User: The target is a putative anti-sigma factor from Brachyspira.

Target sequence: MSIEYCGNKVEKRLSLKIPSDRLLVPKVSNDFLDFLHSNGVKECDAFQIAFEEALTNAIIHGNNNDYNKNVSMYFYIDDEMIKVIIEDEGDGFDYFSAMICLTESQDNIYKDSGRGIFLISLYTDDFYFENNGRRIVIIKNRS

Starting binder: SVLEHQQRVFSRAAAGEYTAEEARAELLRLREATEAVEDPEERRALERLFLAFAVVVRELRERQRREQQ

This is the structural model for those sequences.
């Protein structure tokens, strides 16, 4: 963990890299919750759920459960917000199709991945994809 | 601009001016517009708008289903 001063605020950064193993998600999620608590974040259950969904999507849909592909996570926290970046090593993720599937009246093969993205949208203040869907950014405002 | 047009369409959808089917059709047009834009900053703004718009379309569809039940 490193602390960098940026103008009139204090910020902390942390990074973590894991193999694509779903069994690691509970431990990583608990470590993330501890990180939030140690930085004075009190109401973070919803954001923890969004983090778990984003990490699970990176492992399953990004890396296709390929243990030889890693998931990189970057955590940023300051007085105004919490930002998490989750990046897989896959070929990209068609989140457009996944979200469109959730707007249809019938079941579709993308239903599980789109459902995860929908939960992320409910439990974050902002989120977006970068790097052709290999990177998701989730944000929670501290108020 | 493409972004300004799509922002207006989104605002109308969020205000309830579209049926779920109409809003979904506009969402598909937004995806096509996003893929055509070369400017990275405009493309990112359109991608973020797409995600917000998809949530609105889903909510409209759920409301329409309940009203028809």
């Amino acid at each position: 963990m490193s602390i960098e001063y940026c103008g009139n605020k204090v910020e902390k950064r942390l990074s973590l890299k894991i193999p694509s193993d779903r069994l690691l998600v509970p431990k990583v999620s608990n470590d993330f919750l501890d990180f939030l608590h140690s930085n004075g974040v009190k109401e973070c259950d919803a954001f923890q759920i969004a983090f778990e969904e984003a990490l699970t999507n990176a492992i399953i849909h990004g890396n296709n459960n390929d243990y030889n592909k890693n998931v990189s996570m970057y955590f940023y926290i300051d007085d105004e917000m919490i930002k998490v970046i989750i990046e897989d090593e896959g070929d990209g993720f068609d989140y457009f199709s996944a979200m469109i599937c959730l707007t249809e009246s019938q079941d579709n093969i993308y239903k599980d991945s789109g459902r995860g993205i929908f939960l992320i949208s409910l439990y974050t203040d902002d989120f977006y994809f970068e790097n052709n869907g290999r990177r998701i950014v989730i944000i929670k405002n501290r108020s | 601009s493409v972004l300004e047009h799509q922002q207006r369409v989104f605002s109308r959808a969020a205000a309830g001016e579209y049926t779920a089917e109409e809003a979904r059709a506009e969402l598909l047009r937004l995806r096509e517009a996003t893929e055509a834009v070369e400017d990275p900053e405009e493309r990112r703004a359109l991608e973020r708008l797409f995600l917000a718009f998809a949530v609105v379309v889903r909510e409209l569809r759920e409301r329409q289903r309940r009203e028809q039940q």

All structures and binding effects here are computed estimates, untested by experiment.

What does the binder mutation L51F do in the first trial?

Reply: Predicted binding is improved. Leu51, on binder helix 3, rests against the target's Tyr95, Met99, Phe127 and Phe129. Phe51 keeps these neighbors and also reaches Ile117, so the larger ring probably fills this hydrophobic patch more fully. L51F is carried forward.

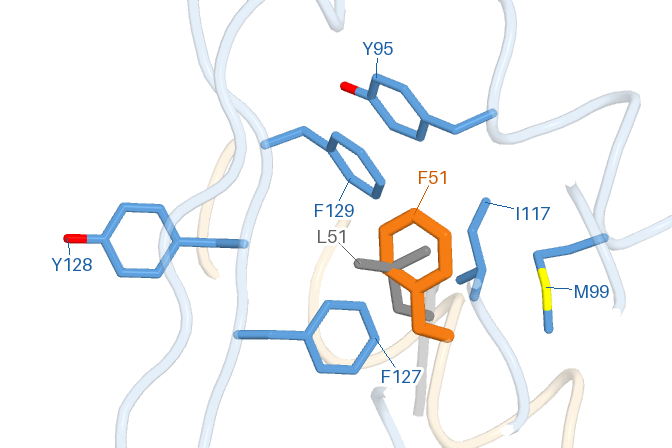
Binder mutation L51F, with the old side chain gray, the new one orange, and target residues including Tyr95, Met99, Ile117 and Phe127 blue. Here and below, any dashes link polar atoms that lie close in one sampled model; only those that persist from model to model count as bonds in the text.

User: How about R24Y, F51H and R58Y together?

Reply: This trial comes out behind the running best in the prediction. It replaces the binder's Arg24, which pairs with target Glu104 from helix 2, and Arg58, which hydrogen-bonds to the backbone of target Leu102 from helix 3. Polar histidine may also suit the hydrophobic patch poorly, but the variant cannot be placed reliably, so its contacts are unknown.

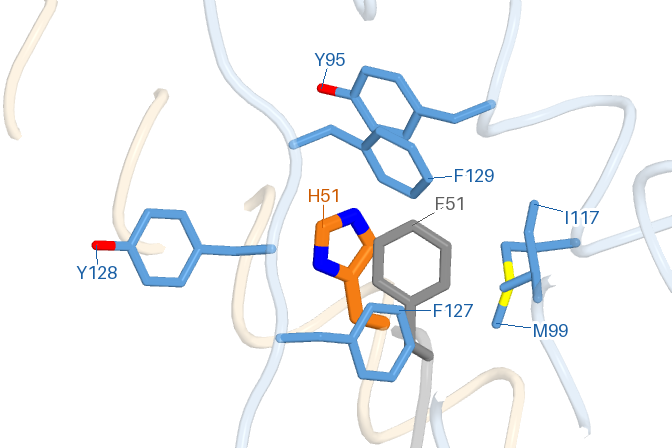
F51H amid the target's Tyr95, Met99, Ile117 and Phe127.

User: What happens with A54V?

Reply: Predicted affinity increases. On binder helix 3, Ala54 touches target Met99, while Val54 extends to Thr103 too. The binder's Arg58 also gains contact with that threonine. A little more nonpolar bulk seems to tighten the fit, and A54V joins the running best.

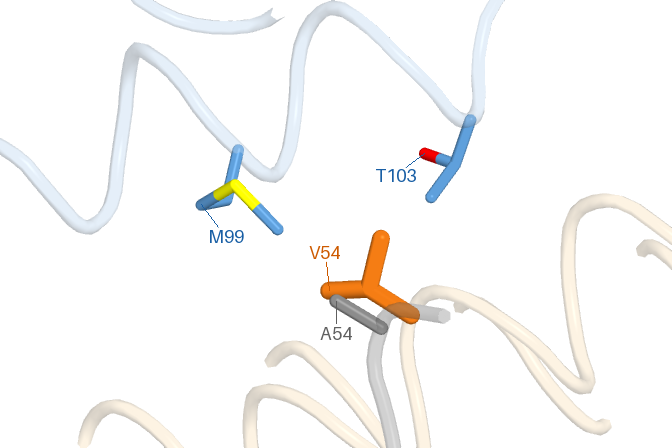
A54V beside the target's Met99 and Thr103.

User: And R24N, R44F and E62L?

Reply: Predicted binding is greatly reduced. In the running best, Arg24 bonds with target Thr103 and Glu104, Arg44 lies against target Tyr128, and Glu62 has no lasting partner. Removing both arginines may weaken attraction to nearby acidic groups, though there is no dependable model of the new complex to confirm it.

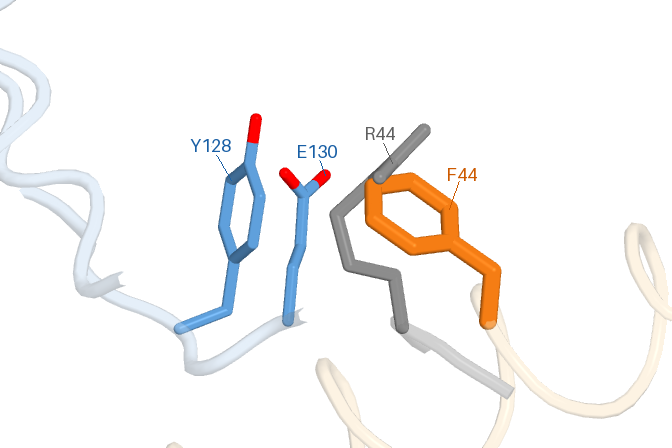
R44F near the target's Tyr128 and Glu130.

User: What does R48Y do alone?

Reply: It is predicted to impair binding. Arg48, on binder helix 3, forms a salt bridge with target Asp126. Tyr48 instead meets target Tyr128 and hydrogen-bonds to Glu130, while the binder's Arg44 and Glu47 lose their packing against target aromatics. The new contacts apparently do not repay those losses.

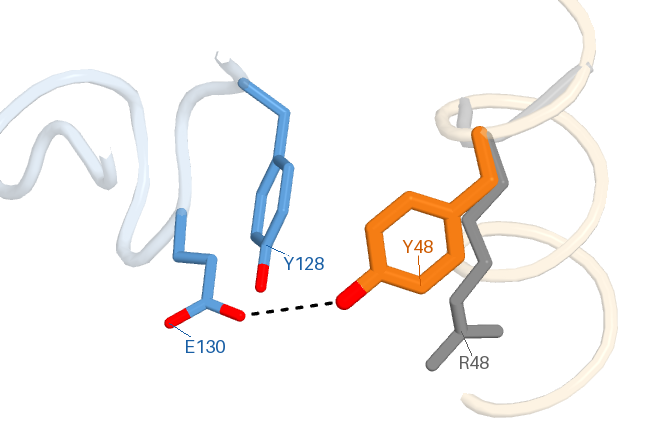
R48Y with the target's Tyr128 and Glu130, the old binder overlaid on the new pose.

User: And R48E at the same position?

Reply: Predicted affinity decreases sharply. The binder's Glu48 finds no stable partner, and Phe51 loses touch with target Phe127, among other shifts. An acid probably repels target Asp126, which would explain why it fares worse than neutral tyrosine. The running best keeps Arg48.

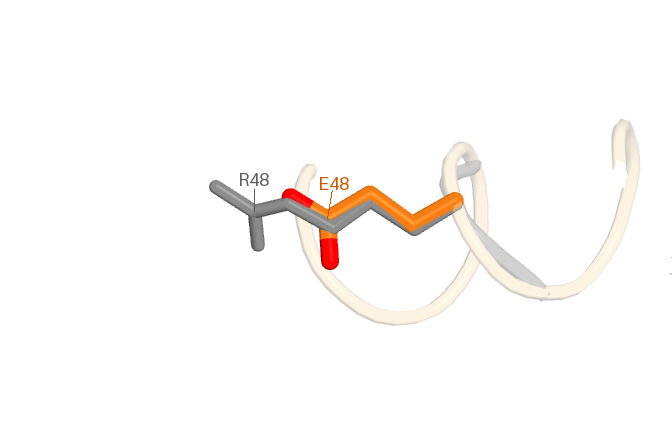
R48E, with the old binder overlaid on the new pose and no target residue near enough to draw.

User: What comes of R31E, R44E and E47R?

Reply: The design comes out far behind in the prediction. Arg31, on binder helix 2, pairs with target Asp94, lies against Phe96 and hydrogen-bonds to Ser97. On helix 3, Glu47 hydrogen-bonds to target Tyr95, and Arg44 touches target Tyr128. Reversing these charges plausibly disrupts the network, but the new arrangement is uncertain and no mutation can be singled out.

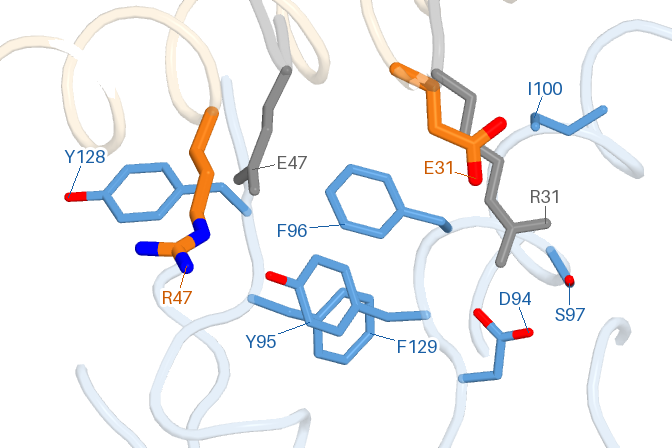
R31E and E47R around the target's Asp94, Tyr95, Phe96 and Ser97.

User: How do E47Y, F50W and E62L fare?

Reply: They are predicted to impair binding severely. The binder's Phe50, on helix 3, sits against target Phe96 and Ile100, and its Glu47 against target Tyr95 and Phe96. Bulkier rings may crowd this stretch of target helix, although that is a guess without a trustworthy placement of the variant.

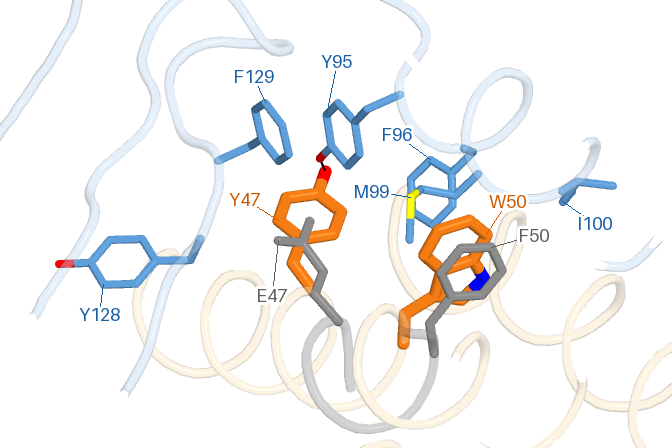
E47Y and F50W by the target's Tyr95, Phe96, Met99 and Ile100.

User: What about E35V, V54A and R65T?

Reply: Predicted binding is essentially unchanged. On binder helix 2, Val35 touches target Phe96 as Glu35 does, and on helix 3, Thr65 gives up only a glancing contact with target Gln106. Binder residues 54 and 58 both lose target Thr103, and Arg58 loses its backbone hydrogen bond. Since Val54 helps on its own, something may offset its removal, but the contacts do not show what. The running best stands.

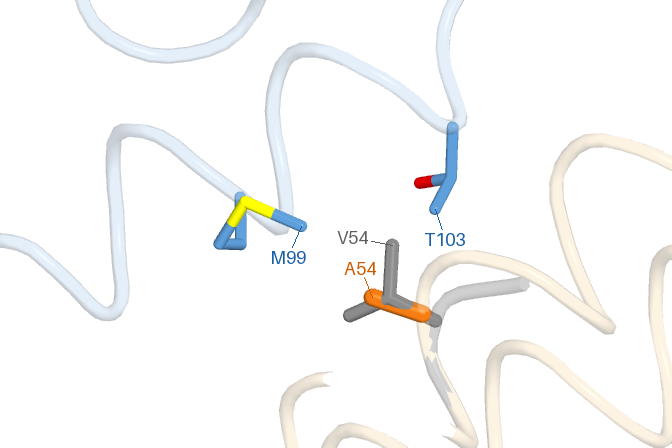
V54A next to the target's Met99 and Thr103.

User: What is the result of L28I, R48K and F51L?

Reply: Predicted affinity decreases. The binder's Lys48 preserves the salt bridge to target Asp126, but Ile28, on helix 2, only grazes target Ile100, where leucine sits snugly. Leu51 loses the target's Tyr95 and Phe129. Given the first trial, giving up the binder's Phe51 is a likely contributor.

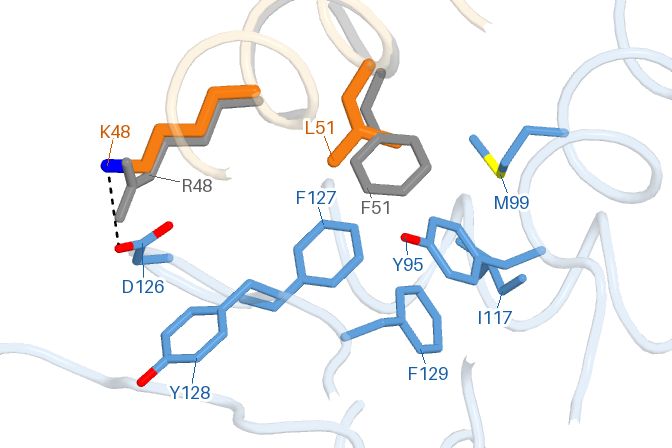
F51L and R48K with the target's Tyr95, Met99, Asp126, Phe127 and Phe129.

User: And R44H, F51L and R61K?

Reply: Predicted binding is reduced. The binder's His44 still meets target Tyr128, and Lys61, on helix 3, keeps the hydrogen bond to the backbone of target Thr103 while its packing moves there from Glu104. Leu51 picks up target Ser121 but again loses Tyr95 and Phe129, which points toward the missing ring.

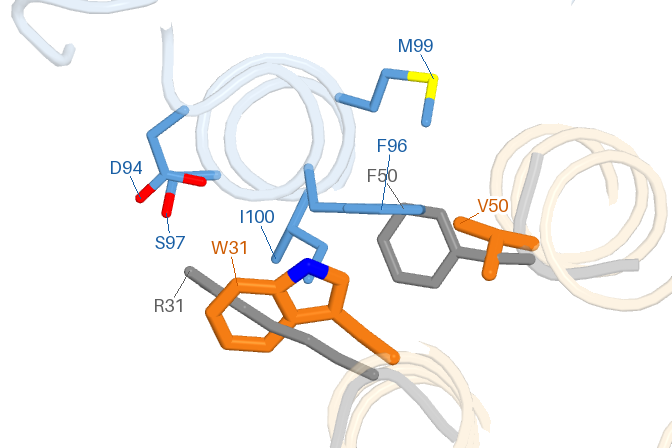
F51L among the target's Tyr95, Met99, Ser121, Phe127 and Phe129.

User: What do L28I, R31W and F50V do?

Reply: Predicted affinity decreases steeply. Tryptophan cannot reproduce the salt bridge from binder Arg31 to target Asp94, and valine offers less surface than binder Phe50 for covering target Phe96 and Ile100. Either could matter, but the variant has no reliable position on the target.

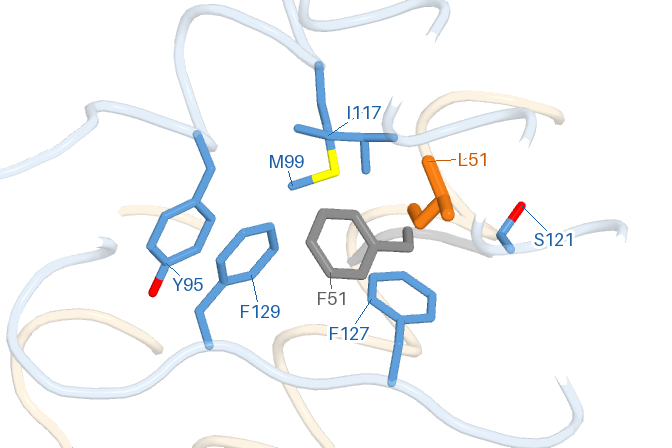
R31W and F50V near the target's Asp94, Phe96, Ser97 and Ile100.

User: How does the trial with R58G, R61H and E62Q go?

Reply: It comes out far behind in the prediction. The binder's His61 retains the bond to the backbone of target Thr103, and position 62 stays unengaged. Gly58, however, loses the arginine's hold on target Leu102 and Thr103. That loss may contribute, as may glycine's tendency to loosen a helix.

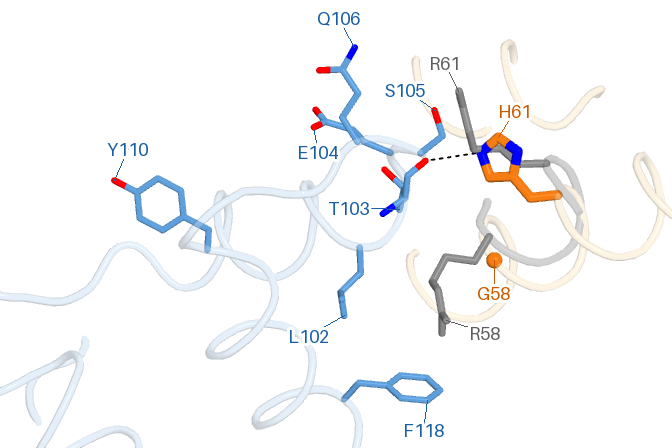
R58G and R61H alongside the target's Leu102, Thr103 and Glu104.

User: What about T34A, V54N and R58L?

Reply: Predicted binding is strongly reduced. On binder helix 2, Ala34 loses threonine's contact with target Phe96. Asn54 loses target Thr103 and sets a polar amide against Met99, probably a poor match. Leu58 packs against target Leu102, Thr103 and Phe118 but lacks arginine's hydrogen bond, and binder Glu47 lets go of target Tyr95. The cost may be shared among these changes.

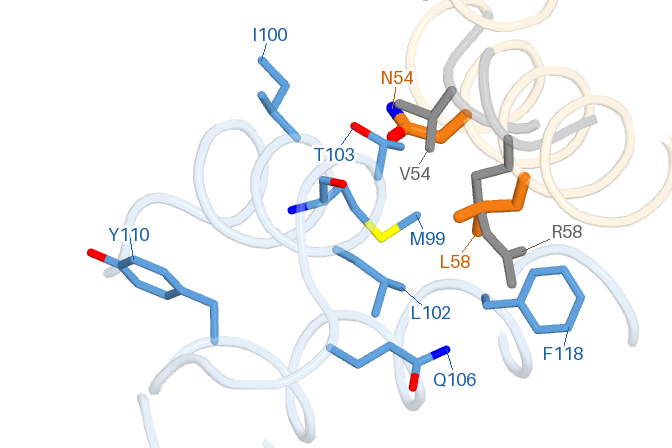
R58L and V54N with the target's Met99, Leu102, Thr103 and Phe118.

User: What happens with R24Q, R48K and V55P?

Reply: The design comes out ahead in the prediction. The binder's Gln24 keeps the hydrogen bond to target Thr103 without the Glu104 salt bridge, and Lys48 still pairs with target Asp126. On helix 3, Val55 only brushes target Phe118, and Pro55 makes no consistent contact. The contacts do not explain the gain, and proline usually strains a helix. All three mutations are carried forward.

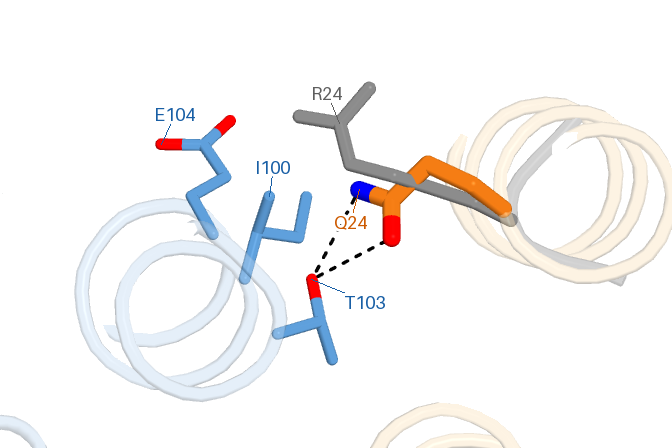
R24Q near the target's Ile100, Thr103 and Glu104.

User: And L28I, R58I and R65E?

Reply: Together they are predicted to improve binding. The binder's Ile28 stays on target Ile100, now joined by binder Leu27. Ile58 covers target Leu102 and Thr103 as arginine does, and Glu65 skims target Ser105, while binder Val54 loses Thr103. Added nonpolar packing may be responsible, though no mutation is isolated. All three enter the running best.

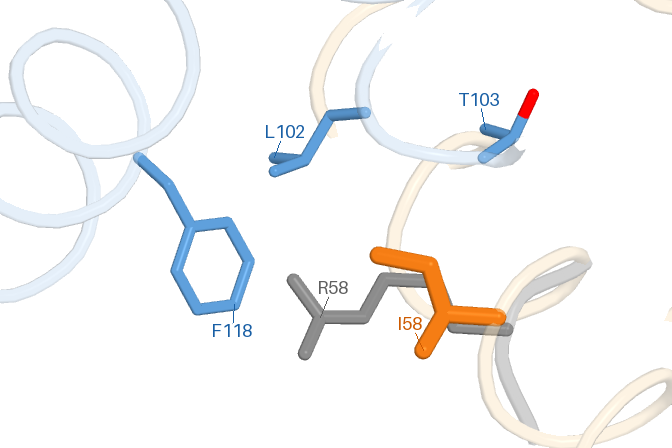
R58I beside the target's Leu102, Thr103 and Phe118.

User: How do L27Q, R31H and F50S fare?

Reply: Predicted affinity decreases greatly. The binder's Leu27 and Phe50 both cover target Ile100, with Phe50 also on Phe96 and Met99. Polar replacements probably suit that surface poorly, and histidine is a weak stand-in for arginine opposite target Asp94. The new contacts cannot be modeled with confidence, and the mutations are dropped.

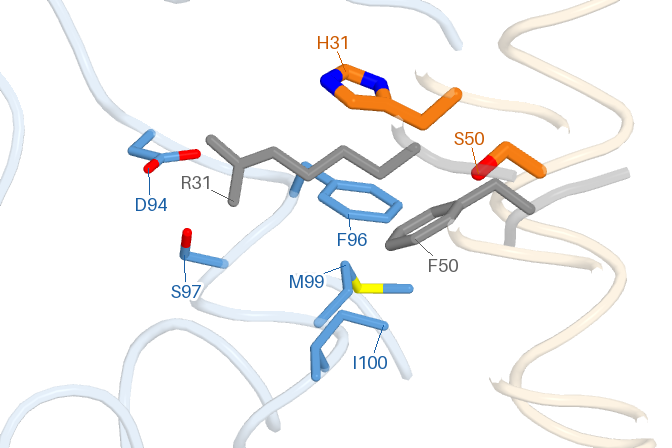
R31H and F50S by the target's Asp94, Phe96, Met99 and Ile100.

User: Which design is best overall?

Reply: The one carrying R24Q, L28I, R48K, L51F, A54V, V55P, R58I and R65E. It comes out far ahead of the start in the prediction, with a confidently modeled interface.

Final binder: SVLEHQQRVFSRAAAGEYTAEEAQAELIRLREATEAVEDPEERRALEKLFFAFVPVVIELRERQEREQQ

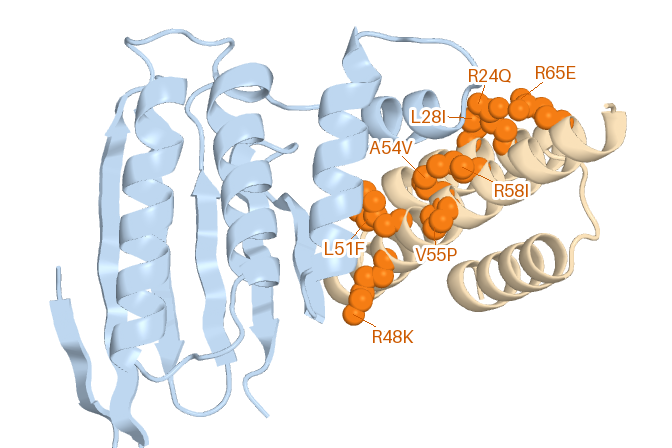
The final complex, with the target pale blue, the binder pale orange and the changed side chains as orange spheres.

User: What does this target want from a binder?

Reply: The predictions favor a hydrophobic center with polar partners around it. Single mutations support phenylalanine at binder position 51, against target Tyr95, Met99, Ile117, Phe127 and Phe129, valine at 54 over target Met99, and a positive charge at 48 facing target Asp126.

Evidence from combined mutations is less direct. It favors keeping binder Phe50 and aliphatic residues at 27 and 28 around target Ile100, and a side chain at 58 large enough to cover target Leu102 and Thr103. At the rim, the binder's Arg31 pairs with target Asp94, its Glu47 bonds to target Tyr95, and its Gln24 and Arg61 bond to target Thr103.

The predictions disfavor an acid or tyrosine at binder position 48, along with combinations that replace Arg31 or Phe50, put polar residues at 51 or 54, or shrink 58 to glycine.